Researcher: The target is a histidine kinase from Betaproteobacteria: MGERLTTGEICTRSVTIAFKQTPLNGAARLMRENHVGCLVVVDEVGGKRIVVGVLTDRDIVTAVVAADLDPSTLQVEDVMSTDLVTAREDDSLIDLMHTMRRKGVRRIPVVGEQDELIGVVTLDDVLDILAQELGLLVGAIDSEGQRERQIRK

The starting binder is a nanobody, numbered sequentially along its chain: QVQLQESGGGLVQAGGSLRLSCAASGTTLSSYRTGWYRQAPGKERELVASIRSLGYTKYADSVKGRFTISRDNAKNTVYLQMNSLKPEDTAVYYCAVELPISPESPLYGLYWGQGTQVTVSS

Modelled complex:
Amino acid sequence: MGERLTTGEICTRSVTIAFKQTPLNGAARLMRENHVGCLVVVDEVGGKRIVVGVLTDRDIVTAVVAADLDPSTLQVEDVMSTDLVTAREDDSLIDLMHTMRRKGVRRIPVVGEQDELIGVVTLDDVLDILAQELGLLVGAIDSEGQRERQIRK
Amino acid sequence: QVQLQESGGGLVQAGGSLRLSCAASGTTLSSYRTGWYRQAPGKERELVASIRSLGYTKYADSVKGRFTISRDNAKNTVYLQMNSLKPEDTAVYYCAVELPISPESPLYGLYWGQGTQVTVSS
């Protein structure tokens, strides 16, 4: 019996959030203060935080710089992406990778059955895990060579 | 009540080594993601390394190959072994753990220790 890596086990659960009505410059400060390039945008419904969008630092740059707008006049909902790609805690690592490839996304909110926020998983997280899995195989190659030398002695 | 106590900081010459410890009470570190963060004067706090409940690790590019995060479940303690220290590593180092905001909440927050000073002299 091997343990399966699920999206719930690899996601980051201490997620920096914003609300639709958060001023855009406040969202930028949240990103700076929390050292993140992305915020998950939520609505509070019945005491749950429902994912309604994603806001990236690239979205802010594009909306402000390219449009020559005053960010003090904008809210998160004016800029955020609402074309959401989400994942569930029980999604396998392979399913997650397929979703990232198929949808072309590097960051996916993890949600419950009612779209309530659970966490965020990134391509970097997946790559770090896969690199460590590969490292275990390299270690097995080294152990095989050491065993062979010991047996021949 | 969750408490995190960092120790092991101090003054060390460049090229030297230090081992930081983060001992926890009020929670079981092996069930959650624990990380080491650092903040130098005038700079933003940054993730240095983290370890997940299943043991997978993550490192900032600036410390890869020099720093190693590990966990001793019996002592409920997470360590940061810092080798080949550079003056740029001078900072206050903080331990933090991801914990549920409340028993019923699916949301987590970061719970911080008080920090330990690391100073690397040239």
């Amino acid at each position: 019996m091997g343990e399966r890596l699920t999206t719930g086990e690899i996601c980051t659960r201490s997620v920096t959030i914003a609300f639709k009505q958060t001023p855009l410059n406040g969202a930028a400060r949240l990103m700076r203060e929390n050292h993140v390039g992305c915020l998950v945008v939520v609505d509070e419904v019945g005491g749950k935080r429902i994912v309604v969008g994603v806001l990236t630092d690239r979205d802010i740059v594009t909306a402000v710089v390219a449009a020559d707008l005053d960010p003090s006049t904008l809210q998160v909902e004016d800029v955020m992406s609402t074309d959401l790609v989400t994942a569930r805690e029980d999604d396998s690592l392979i399913d997650l990778m397929h979703t990232m490839r198929r949808k072309g996304v590097r960051r996916i909110p993890v949600v419950g059955e009612q779209d309530e926020l659970i966490g965020v998983v990134t391509l970097d997280d997946v790559l770090d895990i896969l690199a460590q899995e590969l490292g275990l195989l390299v270690g097995a190659i080294d152990s095989e060579g050491q065993r062979e030398r010991q047996i021949r002695k | 009540q969750v408490q995190l106590q960092e120790s092991g900081g101090g003054l060390v010459q460049a090229g030297g080594s230090l081992r930081l410890s983060c001992a926890a009470s009020g929670t079981t570190l092996s069930s959650y993601r624990t990380g080491w963060y650092r903040q130098a004067p005038g700079k933003e706090r940054e993730l240095v390394a983290s370890i997940r409940s299943l043991g997978y690790t993550k490192y900032a590019d600036s410390v890869k190959g020099r720093f190693t995060i590990s966990r001793d479940n019996a002592k409920n303690t997470v360590y940061l072994q810092m080798n080949s220290l550079k003056p740029e590593d001078t900072a206050v180092y903080y331990c933090a753990v991801e914990l549920p905001i409340s028993p019923e909440s699916p949301l987590y927050g970061l719970y911080w220790g008080q920090g330990t000073q690391v100073t690397v002299s040239s």

Modeller: All structures and binding effects here are computed predictions, not experimental measurements.

Researcher: What happens with the binder mutations Tyr56Phe in CDR2 and Glu98Gln in CDR3?

Modeller: The design comes out far behind the start in the prediction. Tyr56 lies against the target's Leu5, Ile129, Gln132 and Glu133, hydrogen bonding to Glu133, while Glu98 hydrogen bonds to target Ser14. The mutations remove a hydroxyl and a negative charge, and no reliable pose emerges. Either loss could be responsible.

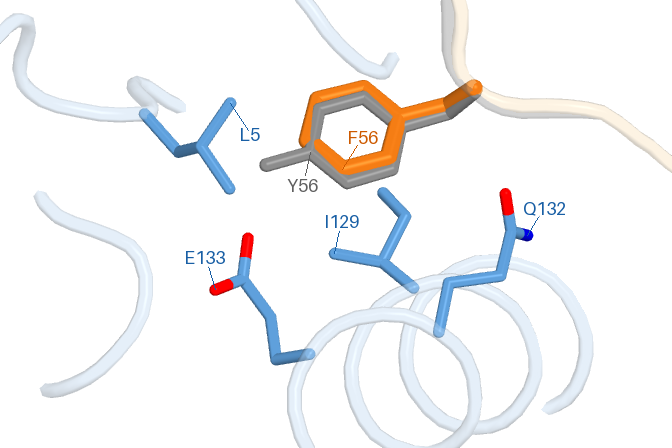
Tyr56Phe is overlaid on the earlier pose, with the old side chain gray, the new one orange, and target Leu5, Ile129, Gln132 and Glu133 blue. The close-ups each come from a single predicted structure, whose polar contacts are dashed; the discussion ignores those that don't recur across predictions.

Researcher: Back on the starting design, what about Thr57Gln in CDR2 with Tyr108Lys in CDR3?

Modeller: That underperforms badly in silico. Thr57 hydrogen bonds to target Gln132 through both backbone and side chain, and Tyr108 rests against target Arg13. Lysine might be repelled by that arginine, but the new placement is uncertain and neither mutation is isolated.

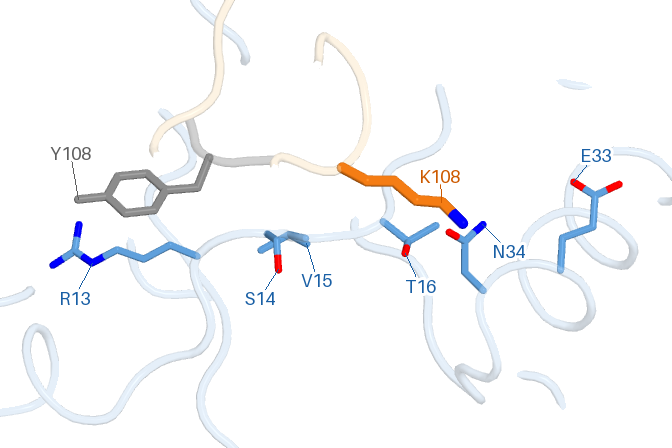
Tyr108Lys is superimposed on the earlier pose near target Arg13 and Ser14.

Researcher: And Leu107Arg, in CDR3?

Modeller: It comes out ahead in the prediction and becomes the best design so far. Leu107 touches the target's Arg49 and Leu117, whereas arginine keeps only the Arg49 contact. That brings two positive charges together, which is normally unfavorable, so the contacts don't explain the gain.

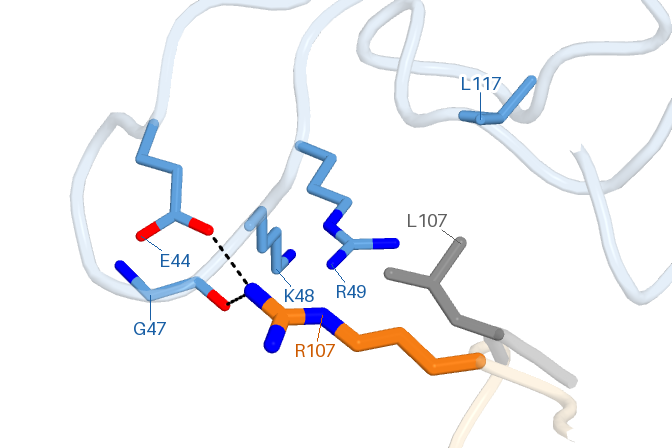
Leu107Arg is shown with target Glu44, Arg49 and Leu117.

Researcher: With Arg107 carried forward, how does Tyr56Arg fare?

Modeller: It falls far behind the best design so far in the prediction. Tyrosine offers a ring to target Leu5 and Ile129 and a hydrogen bond to Glu133; with arginine, the binder has no dependable placement. A charge complementary to Glu133 apparently cannot replace that combination.

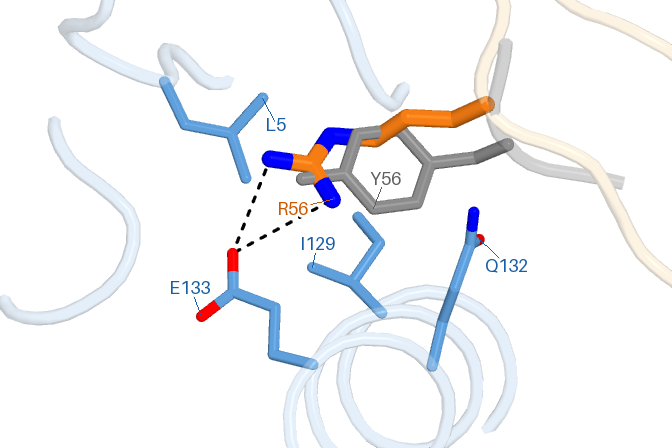
Tyr56Arg appears among target Leu5, Ile129, Gln132 and Glu133.

Researcher: What about Leu54Ala and Tyr56Trp, both in CDR2?

Modeller: The pair underperforms in silico. Leu54 leans on target Glu9, while the smaller alanine only grazes Met1. Tryptophan keeps tyrosine's packing partners and adds target Met1, but loses the Glu133 hydrogen bond. The cost could come from that bond, the shorter side chain at 54, or both.

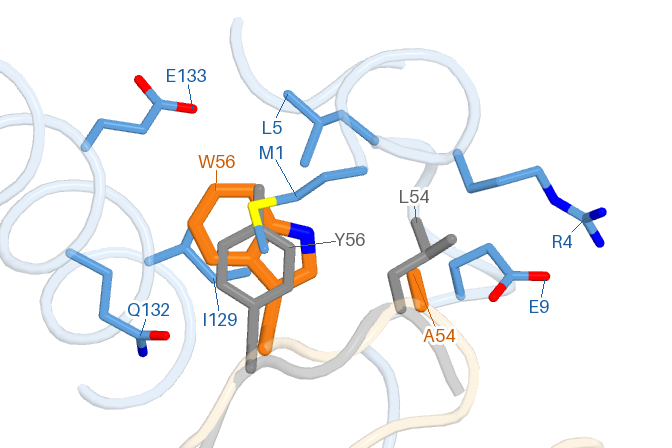
Tyr56Trp and Leu54Ala are shown with target Met1, Leu5, Glu9 and Glu133.

Researcher: In the same loop, what do Ser53Lys and Leu54Asn do?

Modeller: They come out about level in the prediction and are not kept. Ser53 only brushes target Glu9, and lysine finds no lasting partner. Asn54 trades leucine's packing for light contact with target Leu5 and Glu9. Elsewhere, binder Arg45 gains packing against target His35, and binder Tyr108 against Ser14, which may compensate.

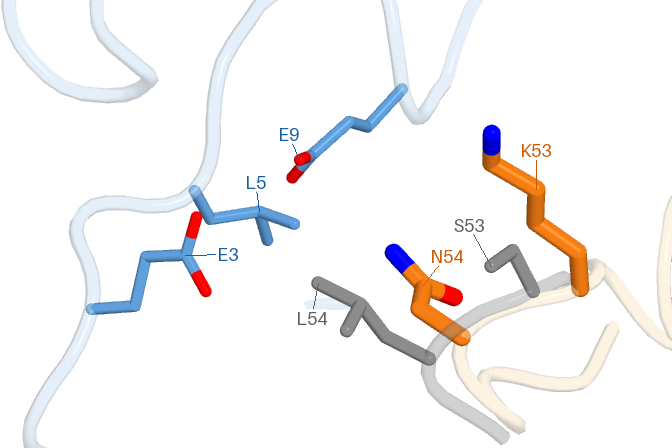
Leu54Asn and Ser53Lys are drawn with target Glu3, Leu5 and Glu9.

Researcher: How does Glu98Thr compare?

Modeller: In silico, it underperforms by a wide margin. Glu98 nestles against target Arg13 and Ser14, hydrogen bonding to both backbones and the serine side chain. Threonine yields no trustworthy pose, probably because a short, neutral side chain cannot reproduce the carboxylate's network.

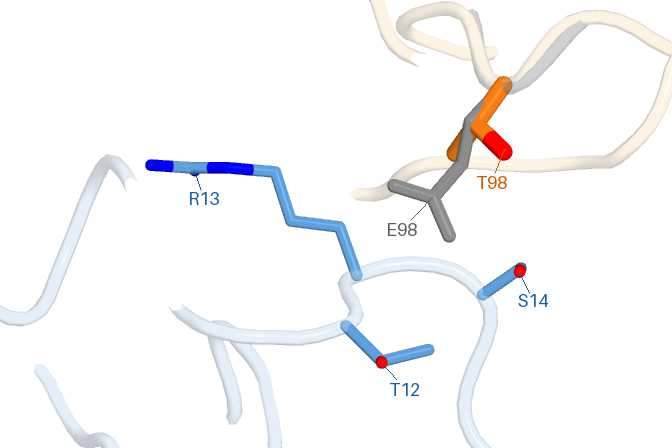
Glu98Thr is overlaid on the earlier pose beside target Thr12, Arg13 and Ser14.

Researcher: And Glu98Ile with Leu110Ile, also in CDR3?

Modeller: The prediction puts this design far behind. The binder adopts a different pose: both residues leave target Ser14, with Ile98 now against Leu5 and Ile129, and Ile110 against Leu5 and Glu9. Their backbones bond to target Gln132 and Glu3, respectively. The move fits a role for Glu98 in anchoring the original orientation, though Leu110Ile may contribute.

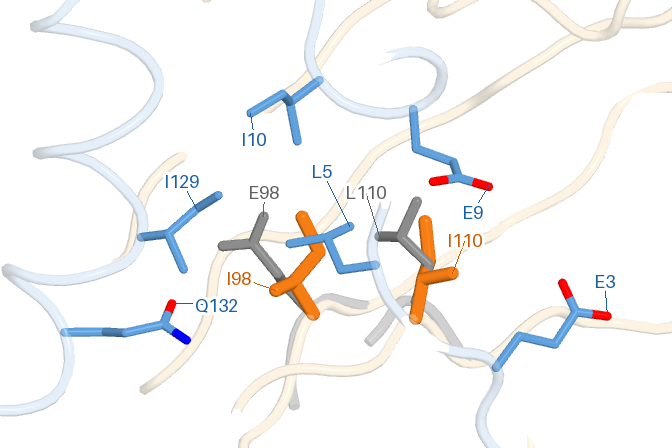
Glu98Ile and Leu110Ile are shown near target Glu3, Leu5, Glu9, Ile129 and Gln132, with the old binder laid onto the new pose.

Researcher: What does Tyr108Arg do by itself?

Modeller: It underperforms severely in silico. The ring that lay against target Arg13 is gone, and the complex cannot be modelled with confidence. As with lysine, lost aromatic packing and charge repulsion are both plausible causes.

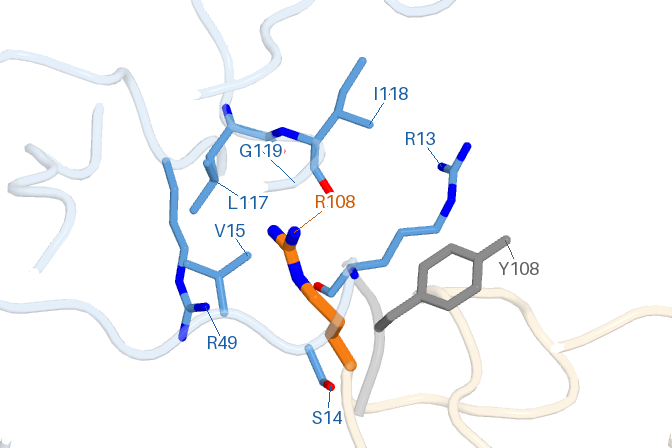
Tyr108Arg is placed on the earlier pose near target Arg13, Ser14, Arg49 and Leu117.

Researcher: What if Ser53His accompanies Tyr108Arg?

Modeller: This design also comes out far behind in the prediction, without a credible pose. Ser53 has only a glancing contact with target Glu9 to lose, and Tyr108Arg alone already causes a large drop. Histidine does not rescue it.

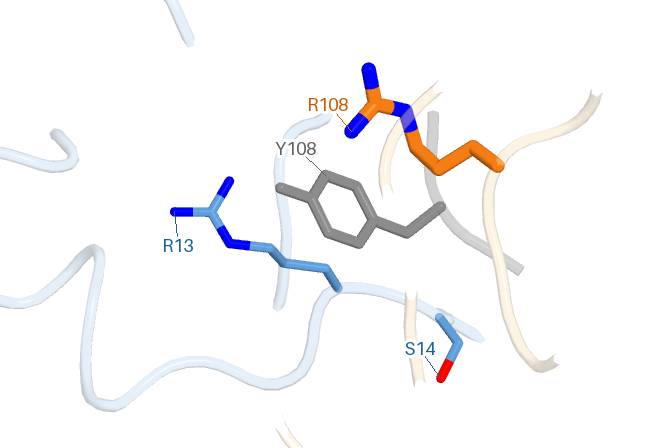
Tyr108Arg from this design is overlaid on the earlier pose beside target Arg13 and Ser14.

Researcher: How about Gly55Met in CDR2 with Arg107Ser?

Modeller: Together they underperform heavily in silico. Gly55 just reaches target Gln132, and Arg107 lies along target Arg49. Methionine might crowd the loop or restrict its backbone, and serine might be too short to pack, but with no reliable pose the cause stays open.

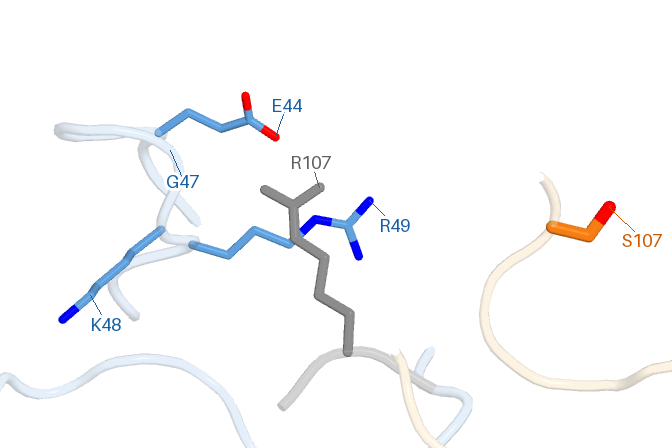
Arg107Ser is superimposed on the earlier pose near target Glu44, Lys48 and Arg49.

Researcher: What comes of Arg52Asp in CDR2 plus Tyr108Phe?

Modeller: The design lands far behind in the prediction, its pose unresolved. Arg52 hydrogen bonds to the backbone of target Ile10 and forms a salt bridge with Asp125, which aspartate would probably repel. Phenylalanine retains a ring for target Arg13 and looks the milder mutation, but the two effects cannot be separated.

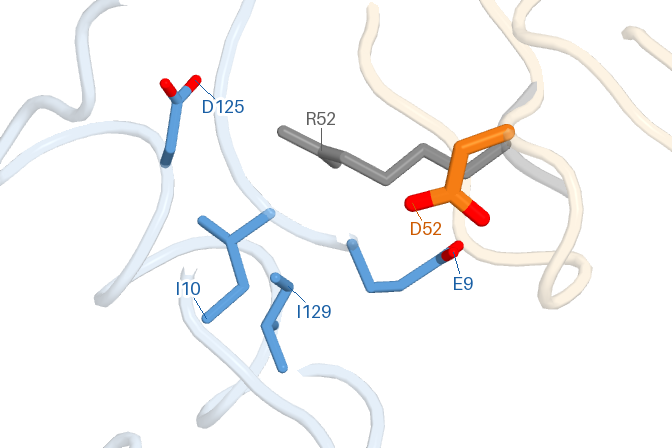
Arg52Asp is overlaid on the earlier pose with target Glu9, Ile10, Asp125 and Ile129.

Researcher: And Leu54Ile with Tyr108Asp?

Modeller: That greatly underperforms in silico. Ile54 keeps target Glu9 and adds Leu5, while Asp108 exchanges packing on target Arg13 for backbone hydrogen bonds to Ser14 and Val15. The pose shifts: binder Arg52 gains a salt bridge to Asp128 and contact with Ile129, and binder Ile101 meets Arg13. However, the binder loses Tyr56's contact with Leu5, Thr57's side-chain bond to Gln132 and Lys58's salt bridge to Asp125. The new contacts seem a poor trade for the old.

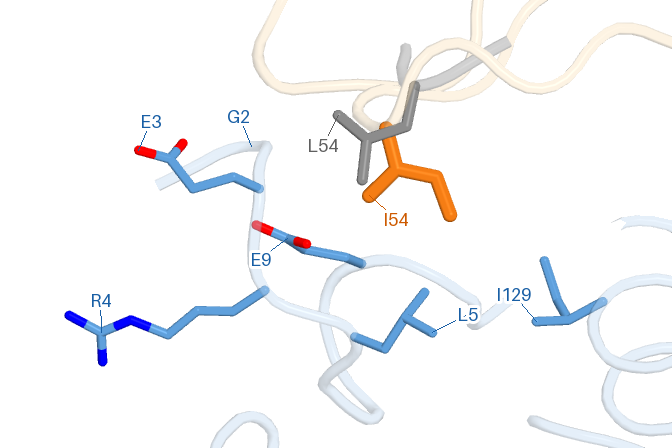
Leu54Ile is shown with target Leu5, Glu9 and Ile129.

Researcher: What about the CDR2 neighbors Thr57Gln and Lys58Pro?

Modeller: They come out far behind in the prediction, with no clear placement. The original residues bond to target Gln132 and Asp125. Proline cannot make lysine's salt bridge and may distort the backbone, although Thr57Gln could share the blame.

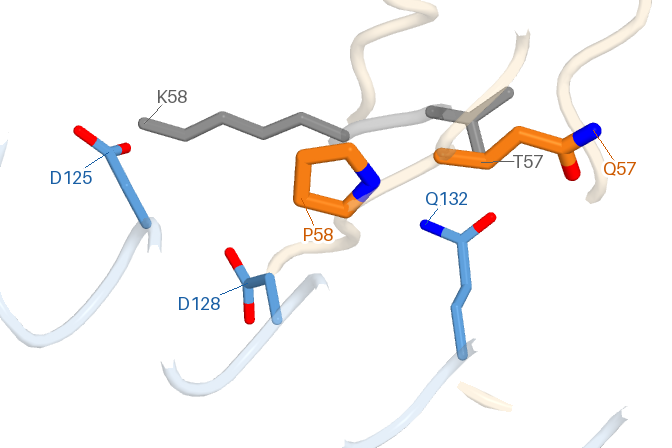
Lys58Pro and Thr57Gln appear with target Asp125, Asp128 and Gln132.

Researcher: How do Ser53Arg and, in CDR3, Pro106Thr fare?

Modeller: This design outperforms in silico and becomes the best design so far. Where serine scarcely reaches target Glu9, arginine forms a salt bridge with it and hydrogen bonds to the Gly2 backbone. Pro106 has no steady partner, whereas threonine settles against target Ile118. Either mutation, or both, may supply the gain.

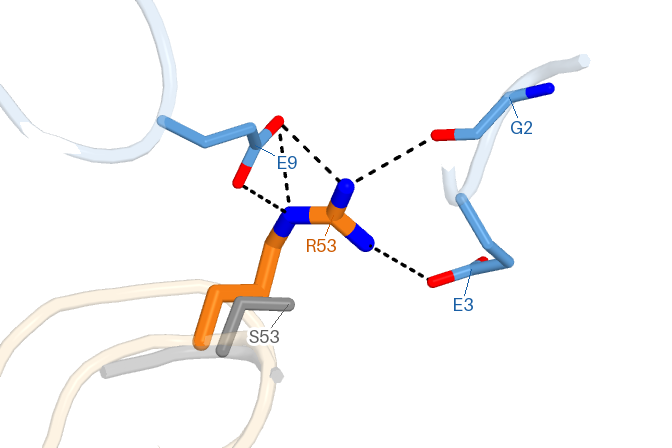
Ser53Arg is drawn with target Gly2, Glu3 and Glu9.

Researcher: Keeping Arg53, Thr106 and Arg107, what does Thr57Ile do?

Modeller: It roughly ties in the prediction, so threonine stays. The backbone hydrogen bond to target Gln132 survives, while the side-chain bond disappears, as does binder Arg53's bond to Gly2. Neither lost bond appears essential.

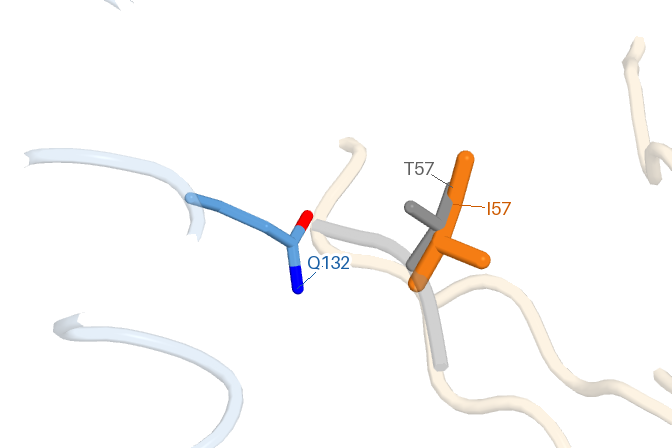
Thr57Ile is shown beside target Gln132.

Researcher: And Tyr108Trp with Gly109Pro, in CDR3?

Modeller: The pair comes out ahead in the prediction and is kept. Tyrosine lies against target Arg13 and Ser14; tryptophan retains the Arg13 packing and makes a backbone-to-backbone hydrogen bond with Ser14. Proline, like glycine, only skims Ser14. Binder Thr106 also gains a hydrogen bond to the target's Leu117 backbone, and binder Leu110 closes onto Ser14. A broader ring or a stiffer loop could account for this.

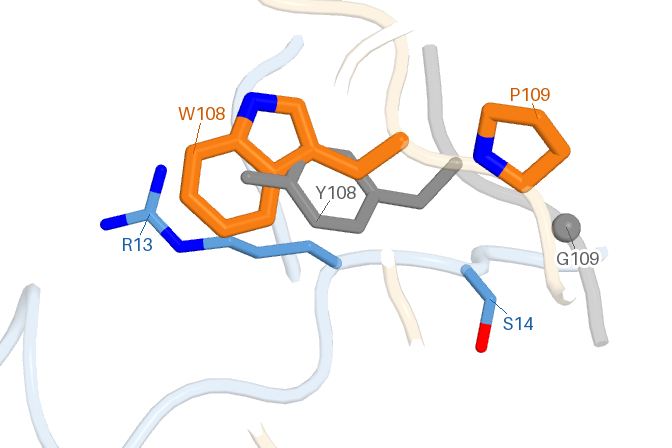
Tyr108Trp and Gly109Pro appear with target Arg13 and Ser14.

Researcher: Which design is best overall?

Modeller: The one carrying Ser53Arg, Pro106Thr, Leu107Arg, Tyr108Trp and Gly109Pro, which far outperforms the start in silico and has a confidently predicted interface: QVQLQESGGGLVQAGGSLRLSCAASGTTLSSYRTGWYRQAPGKERELVASIRRLGYTKYADSVKGRFTISRDNAKNTVYLQMNSLKPEDTAVYYCAVELPISPESTRWPLYWGQGTQVTVSS

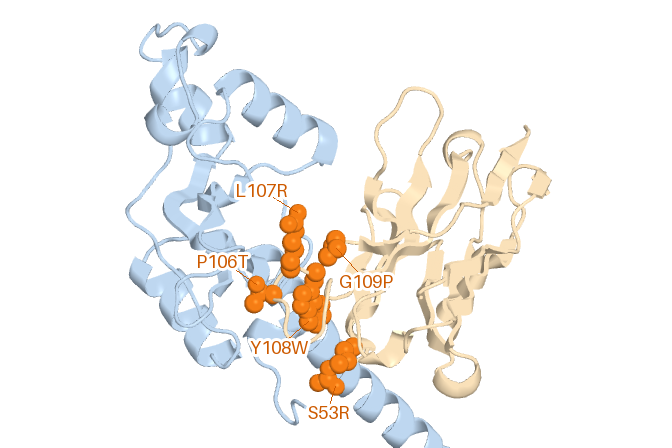
The final complex shows the target in pale blue and the binder in pale orange, with side chains that differ from the start as orange spheres.

Researcher: What does this target want from a binder?

Modeller: In CDR2, the predictions favor positive side chains facing the target's acids: Arg52 and Lys58 at Asp125, and Arg53 at Glu9. They also favor Tyr56, which combines packing on target Leu5 and Ile129 with a hydrogen bond to Glu133. Position 57 accepts threonine or isoleucine, both keeping the backbone bond to target Gln132.

In CDR3, they favor glutamate at 98 and tyrosine or tryptophan at 108 to engage target Arg13 and Ser14, with tryptophan seen only alongside Pro109. Thr106 and Arg107 extend the interface over target Leu117, Ile118 and Arg49. Binder Arg33 in CDR1 contacts target Ile10 through Thr12, and the binder's framework Glu44 meets Glu33 and His35, but no mutation tests them.

The clearest things to avoid are arginine at 56 or 108 and threonine at 98, each very costly alone in the prediction. Other replacements of Glu98, lysine or aspartate at 108, aspartate at 52, methionine at 55, glutamine at 57 and proline at 58 also look risky, though that evidence comes only from paired mutations.